The target is shikimate kinase from Hyphomicrobiales.

Target sequence: MTATPHPDERRAGVQEDGAASAPASQAAAVRANLGSRSIVLVGMMGAGKTSVGRRLAQALELPFFDADAEIEARAGMTIPELFEKHGEPYFRAGEARVIASLLGQGPQVLATGGGAWMNPDTRARIAEAGLSVWLKADIDVLLRRVRKRNNRPLLASGDPEATLRALVETRYPVYALADLTILSRDAPHDHVVADLIEGLHAKLAPGAPLENLT

Starting minibinder: MIDYEKMSEEELYELGKILYVFVRDYEQADDDEIADKAEELKEYLLIQLTKPKIDKKLLVEAGELYDDFMKSIQ

In silico complex, binder last:
């Protein structure tokens, strides 16, 4: 009905400071320059792929998908049940197919399970249809979460800490193949999301150096 | 409170699958710290539940981590 503008909201010269104006402007630019590509989050368990991913998707006004949740929904069973009934090769083949299917639906933010990136065919498909971002967790943050059991010292072998350290040693070199690395610090997720948007903005900027024009 | 050490390996495995489902739901929590802890514990449970040979000791520890997680979100 009435479309009267708000006079006070049109005052020129008030530059909104800091993070609120700059991240919103960068977010719009990321969305405009992303095209149909998906932003794919990879990294260790507990790095915040789901929580940061949802906040990033909200800030970019994009859909959010979790590959593990999609696998379970399509299979009608949980991942442990898939392994029990069909074994790991069957699960990994299904995982790759679900991720490829989701990549065809971009643009989106897509969180992946910790092991999905280890598949080179999946990495190749992500390189074709998206931008990969390693949420690199500080190992000390991950260890604090498994060390919260007071009164019980961690065991040297076969304990949760040893499991996490082994995964870091085997997986971090492969996560490093991602297009971007963003530190998932022990800090509010708004800071991680701002870092993500800044990195994506720089990567997608028109006139950014093109590494391989062929 | 469950005494996981008194359970058989088979009982722990079946319980672990149930705990996986509960923890998975917390991954959707609005509280970021809860969601991140749930993400970590869920994937840890997944590792233990998908091994070719189940390690009872590690499932007992996963159960105890679950109890600690549940206390932390009260």
């Amino acid at each position: 009905m009435t479309a009267t503008p708000h006079p006070d909201e049109r005052r020129a010269g008030v530059q909104e400071d800091g993070a609120a104006s700059a991240p919103a402007s960068q977010a719009a630019a990321v969305r405009a320059n992303l095209g149909s590509r998906s932003i794919v989050l990879v990294g260790m368990m507990g790095a915040g792929k789901t929580s940061v991913g949802r906040r990033l998707a909200q800030a970019l006004e994009l859909p959010f998908f979790d590959a593990d949740a999609e696998i379970e929904a399509r299979a009608g069973m949980t991942i442990p049940e898939l392994f029990e009934k069909h074994g790991e090769p069957y699960f990994r083949a299904g995982e790759a197919r679900v991720i490829a299917s989701l990549l065809g639906q971009g643009p989106q933010v897509l969180a992946t399970g910790g092991g999905a990136w280890m598949n080179p065919d999946t990495r190749a498909r992500i390189a074709e249809a998206g931008l990969s971002v390693w949420l690199k967790a500080d190992i000390d943050v991950l260890l604090r979460r498994v060390r919260k059991r007071n009164n019980r010292p961690l065991l040297a072998s076969g304990d949760p800490e040893a499991t996490l350290r082994a995964l870091v040693e085997t997986r971090y070199p492969v996560y490093a193949l991602a297009d971007l690395t963003i530190l998932s610090r022990d800090a509010p997720h708004d800071h991680v999301v701002a870092d993500l948007i800044e990195g994506l903005h720089a990567k997608l900027a028109p006139g950014a150096p093109l590494e391989n024009l062929t | 409170m469950i005494d996981y050490e008194k359970m058989s390996e088979e009982e722990l495995y079946e319980l672990g699958k149930i705990l996986y489902v509960f923890v998975r739901d917390y991954e959707q929590a609005d509280d970021d710290e809860i969601a991140d802890k749930a993400e970590e514990l869920k994937e840890y449970l997944l590792i233990q539940l998908t091994k070719p040979k189940i390690d009872k000791k590690l499932l007992v520890e996963a159960g105890e981590l679950y109890d600690d997680f549940m206390k932390s979100i009260q």

Every structure here is a model, and every binding effect is predicted rather than measured.

## Round 1

We begin with K17->S/Q28->R/E40->Q, which is predicted to be severely damaging. The binder gives up salt bridges from K17 to target E84 and from E40 to target R145, while its new R28 sits against target R54. Losing attraction while adding repulsion is a plausible cause, though we cannot divide the blame.

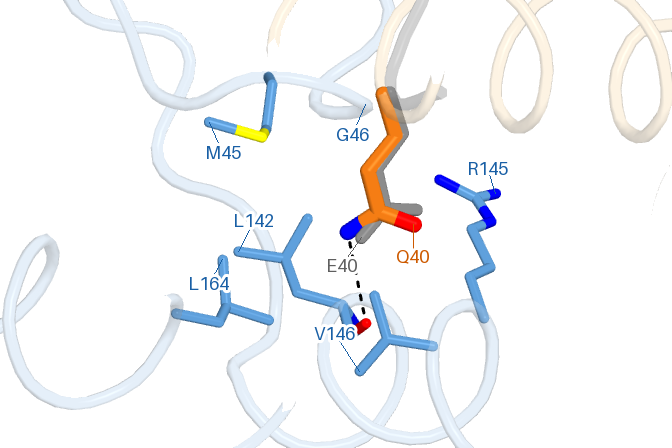
E40->Q near target M45, L142 and R145, with the old side chain gray, the new one orange and target residues blue. Dashes in these pictures mark polar contacts in a single prediction; some don't hold up in repeat predictions, and the text doesn't count them.

## Round 2

Back on the starting design, V21->A/R24->H is predicted to bind far more weakly. In the binder's first helix, V21 only grazes target T78, but R24 forms a salt bridge with target E72. Histidine offers a hydrogen bond instead, so the lost charge pair is our likelier suspect.

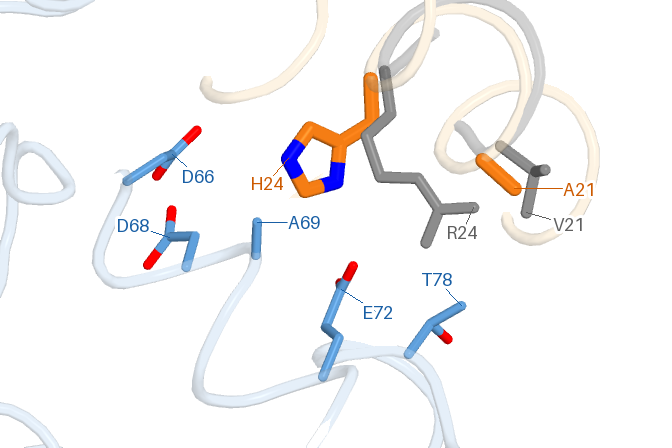
R24->H and V21->A beside target A69, E72 and T78.

## Round 3

E27->L/D30->N/L58->K is predicted to be beneficial and becomes the incumbent, the design we build on. Leucine keeps the contact with target T50 while removing a negative charge near target D66, which probably relieves repulsion. Binder N30 gains a backbone hydrogen bond to target R54, and K58 trades packing against target G158 for a hydrogen bond to T163. Any of these could contribute.

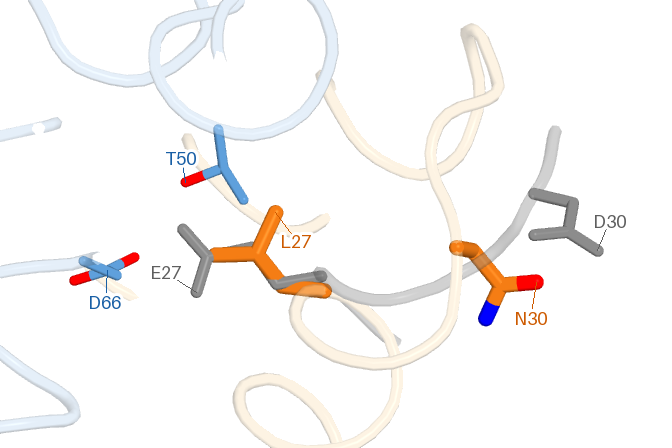
E27->L and D30->N, with target T50 and D66.

## Round 4

Next comes D32->E/D68->E, predicted to be deleterious. Both side chains keep their charge and only skim the target. Elsewhere, however, binder D31 loses its salt bridge to target R55 and its backbone bond to H189. Even a conservative replacement may unsettle its neighbors.

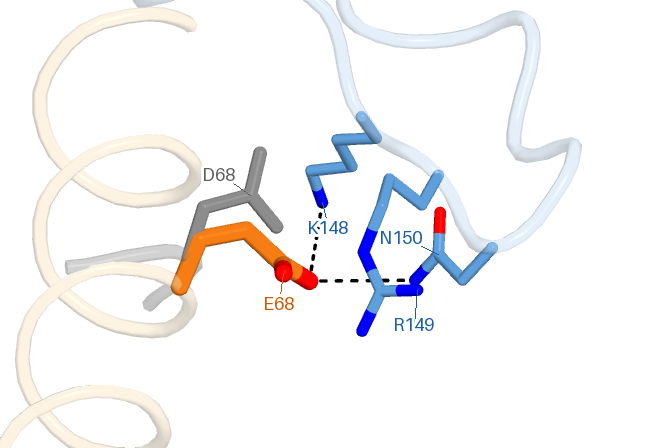
Binder D68->E near target K148, R149 and N150.

## Round 5

N30->D/E40->F/T50->Y is predicted to be neutral, so the incumbent stays. In the second helix, F40 exchanges the salt bridge to target R145 for nonpolar contacts with V146, P160 and L164, and Y50 still rests on target F83. Meanwhile, the binder's loop region loses backbone bonds to target R54 and R55. Gains and losses may cancel.

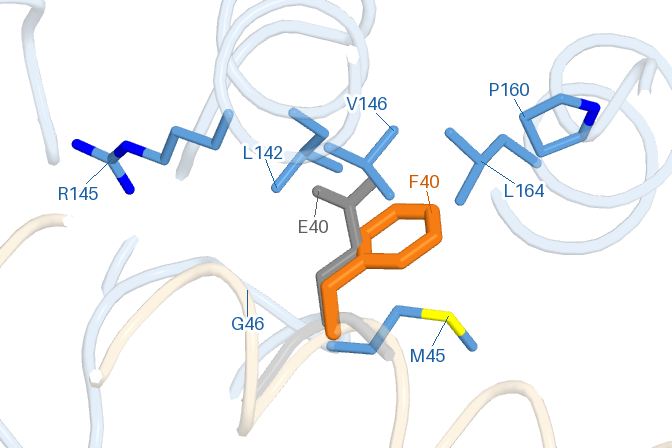
E40->F among target M45, R145, V146, P160 and L164.

## Round 6

K17->P/E33->K/E64->N is predicted to be strongly deleterious. The variant cannot be placed reliably on the target, so we have no new contacts to read. Proline removes the lysine that pairs with target E84 and, lacking a backbone amide hydrogen, may also disrupt the first helix.

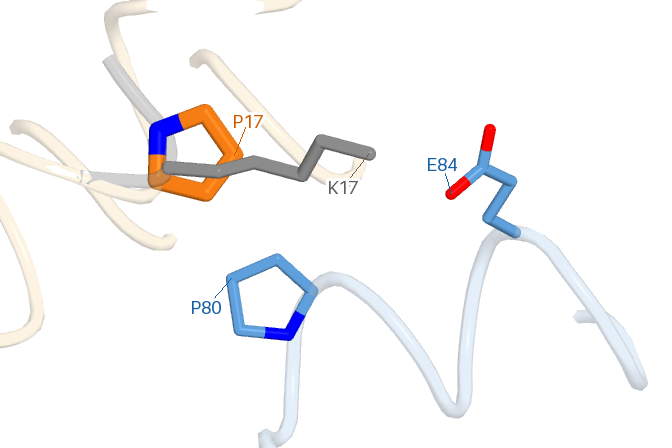
K17->P laid onto the incumbent's pose, beside target P80 and E84.

## Round 7

With K17->R/D36->Y, the design is predicted to bind more weakly. Arginine keeps the salt bridge to target E84 and adds one to E81. Tyrosine replaces aspartate's hydrogen bonds to target S51 and H189 with packing, and the binder shifts. Perhaps the ring is too bulky for this polar spot.

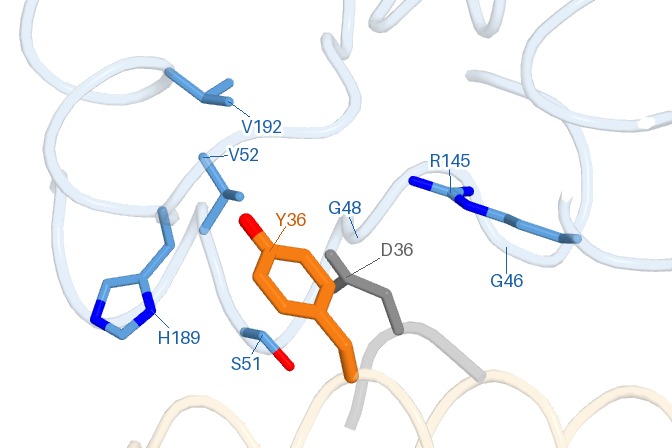
D36->Y against target G48, S51, V52 and H189.

## Round 8

The pair V21->S/D68->Y is predicted to be damaging. Neither position has much contact before or after, so the local picture explains little. The binder does move, and its K17 and Q28 lose contacts with target P80 and R54, respectively.

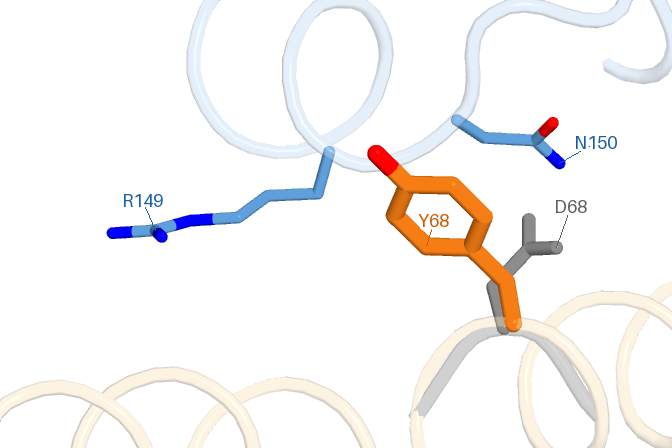
Binder D68->Y near target R149 and N150, with the old binder laid onto the new pose.

## Round 9

D31->N/E40->F is predicted to bind more tightly, giving us a new incumbent. Binder N31 drops the salt bridge to target R55 but keeps the backbone bond. F40 again settles among target M45, V146, P160 and L164, a hydrophobic patch suited to an aromatic ring. Unlike in round 5, the backbone bonds to target R54 survive, which may let that packing pay off.

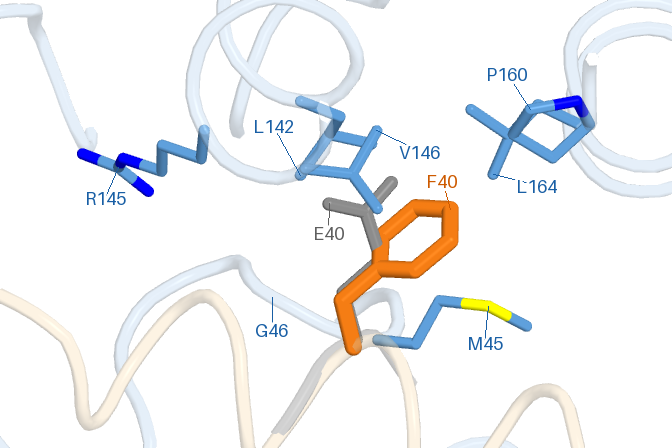
E40->F with target M45, G46, V146, P160 and L164.

## Round 10

L46->V/E61->R/D68->Y is predicted to be tolerated, without displacing the incumbent. The shorter valine holds target I79 but loses P80, and arginine bonds to the backbone of target D159 while approaching the like-charged R147. Tyrosine adds packing along target V146 to K148. These look like offsetting changes.

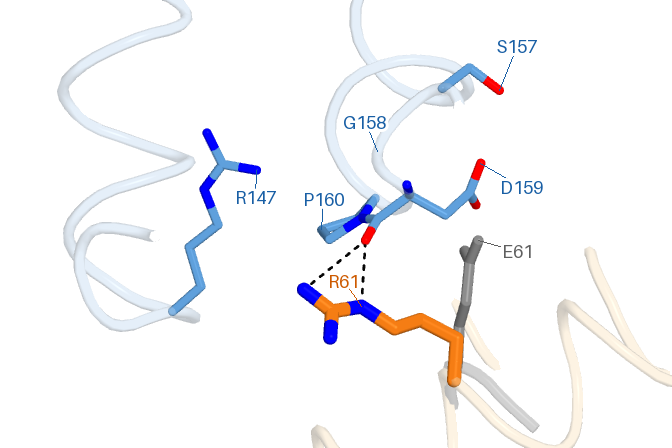
E61->R near target R147, G158 and D159.

## Round 11

Weaker binding is predicted for Q28->H/E43->Q/L49->S. Histidine preserves the backbone bond to target R54. Glutamine, though similar in size to glutamate, loses both the salt bridge to target K49 and the hydrogen bond to the G114 backbone. That suggests charge matters here, but serine also gives up leucine's contact with target P80.

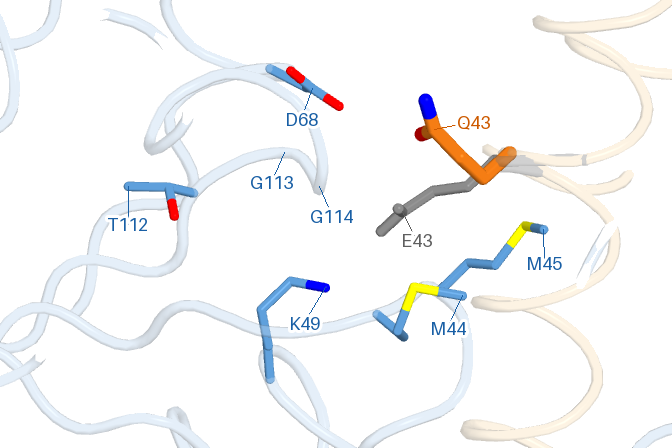
E43->Q beside target M45, K49 and G114.

## Round 12

L27->T/E43->H is predicted to be deleterious. Like glutamine, histidine stays against target M45 but loses the links to K49 and G114. Threonine hardly reaches target T50, and nearby backbone bonds to target R54 disappear. Suspicion again falls on binder position 43, although neither round isolates it.

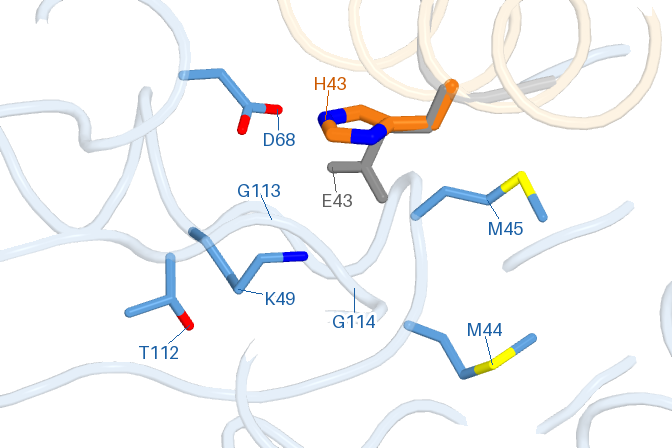
E43->H beside target M45, K49 and G114.

## Round 13

E5->L/E64->A/L65->A is predicted to be neutral and is not kept. Binder position 5 makes no lasting target contact. In the third helix, the alanines surrender a hydrogen bond to target S157 and packing against G158 and P160, while picking up target L155. This edge of the interface seems forgiving.

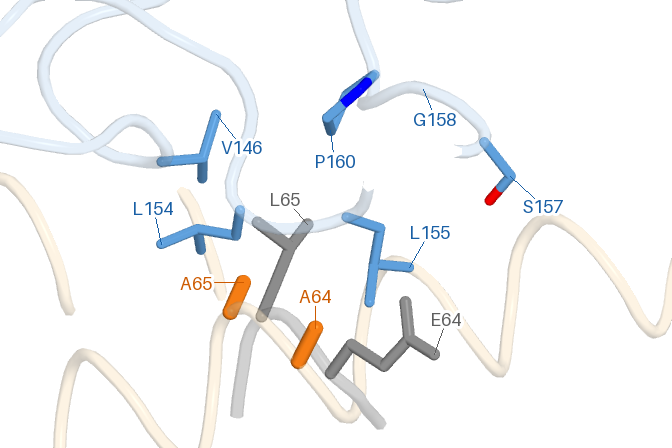
E64->A and L65->A near target L155, S157, G158 and P160.

## Round 14

The combination V21->D/L27->V/L65->F is predicted to bind more weakly. Aspartate remains marginal to the interface, valine keeps leucine's contacts, and phenylalanine lies against target V146 and P160. Binder E39 loses packing with target K49, but the contacts offer no clear explanation. Aspartate and valine are both relatively poor helix formers, which might matter.

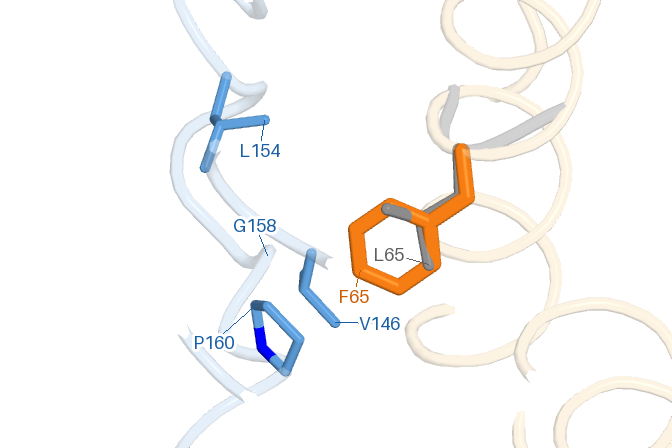
L65->F among target V146, G158 and P160.

## Round 15

L46->I/T50->S is predicted to be tolerated, and the incumbent stands. Isoleucine, like valine earlier, retains target I79 and lets go of P80, while serine still reaches target F83. Binder position 46 apparently accepts several aliphatic shapes.

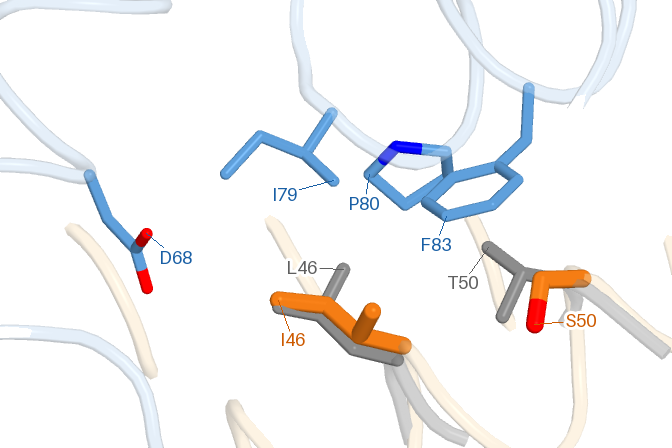
Binder L46->I and T50->S facing target I79, P80 and F83.

## Round 16

For V21->L/E61->L, the predicted effect is neutral, and neither replacement carries forward. Binder L21 still only brushes target T78, and position 61 moves its packing from target G158 and D159 to D159 and P160. As in round 10, its negative charge seems dispensable.

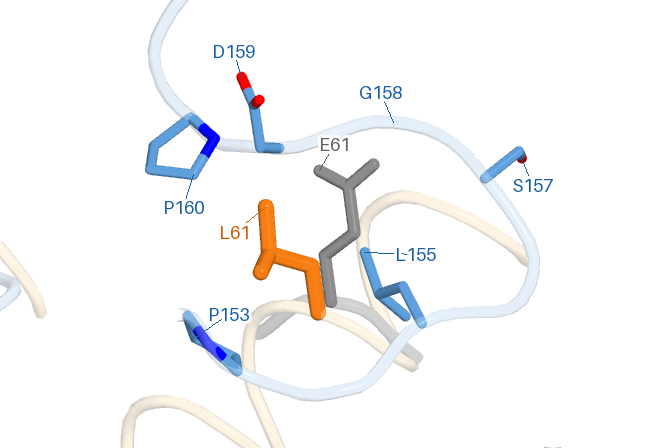
E61->L along target G158, D159 and P160.

## Round 17

N31->D/A35->I/K53->E is predicted to leave binding about the same, so we keep the incumbent. Aspartate regains the salt bridge to target R55 but loses the backbone bond, isoleucine leans on target S51, and binder position 53 remains without lasting contact. Undoing D31->N at no evident cost hints that F40 drove round 9, though the accompanying replacements could mask a loss.

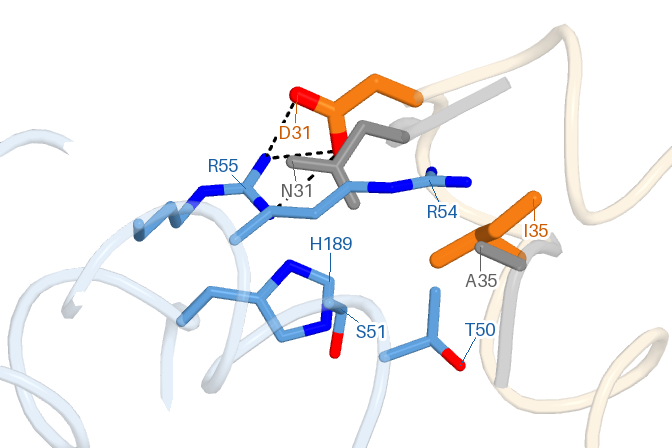
N31->D and A35->I near target S51, R54 and R55.

## What this target wants

The best design overall comes from round 9. It carries E27->L/D30->N/D31->N/E40->F/L58->K and is predicted to bind more tightly than the start.

Final sequence: MIDYEKMSEEELYELGKILYVFVRDYLQANNDEIADKAEFLKEYLLIQLTKPKIDKKKLVEAGELYDDFMKSIQ

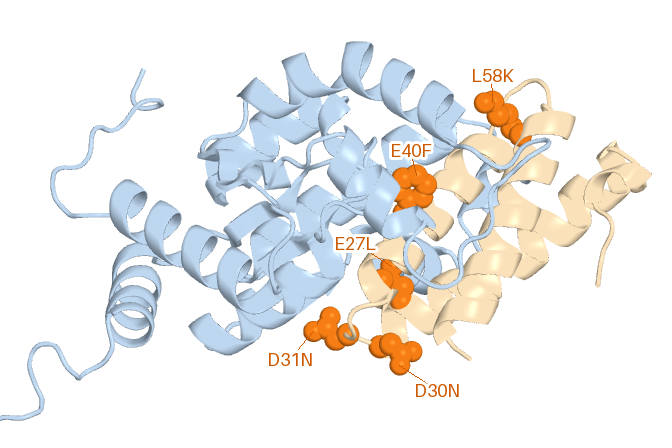
The final complex, with the target pale blue, the binder pale orange and side chains that differ from the start as orange spheres.

Because the replacements come in groups, our lessons about single positions are inferences. In the binder's second helix, the predictions favor an aromatic F40 against the target's hydrophobic patch, an acidic E43 facing target K49, and a small, polar D36 bonding to target S51 and H189. Binder E39, never replaced, hydrogen-bonds to the target backbone from G46 to T50.

In the first helix, they favor K17 and R24 as positive partners for target E84 and E72, and an uncharged leucine at 27, near target T50 and D66. The following loop appears best left with its backbone bonds to target R54. Binder positions 46, 50, 61 and 64 allow more freedom.

The predictions argue against stripping those charges at 17, 24 and 43, putting proline in the first helix, adding bulk at 36, or setting an arginine against target R54.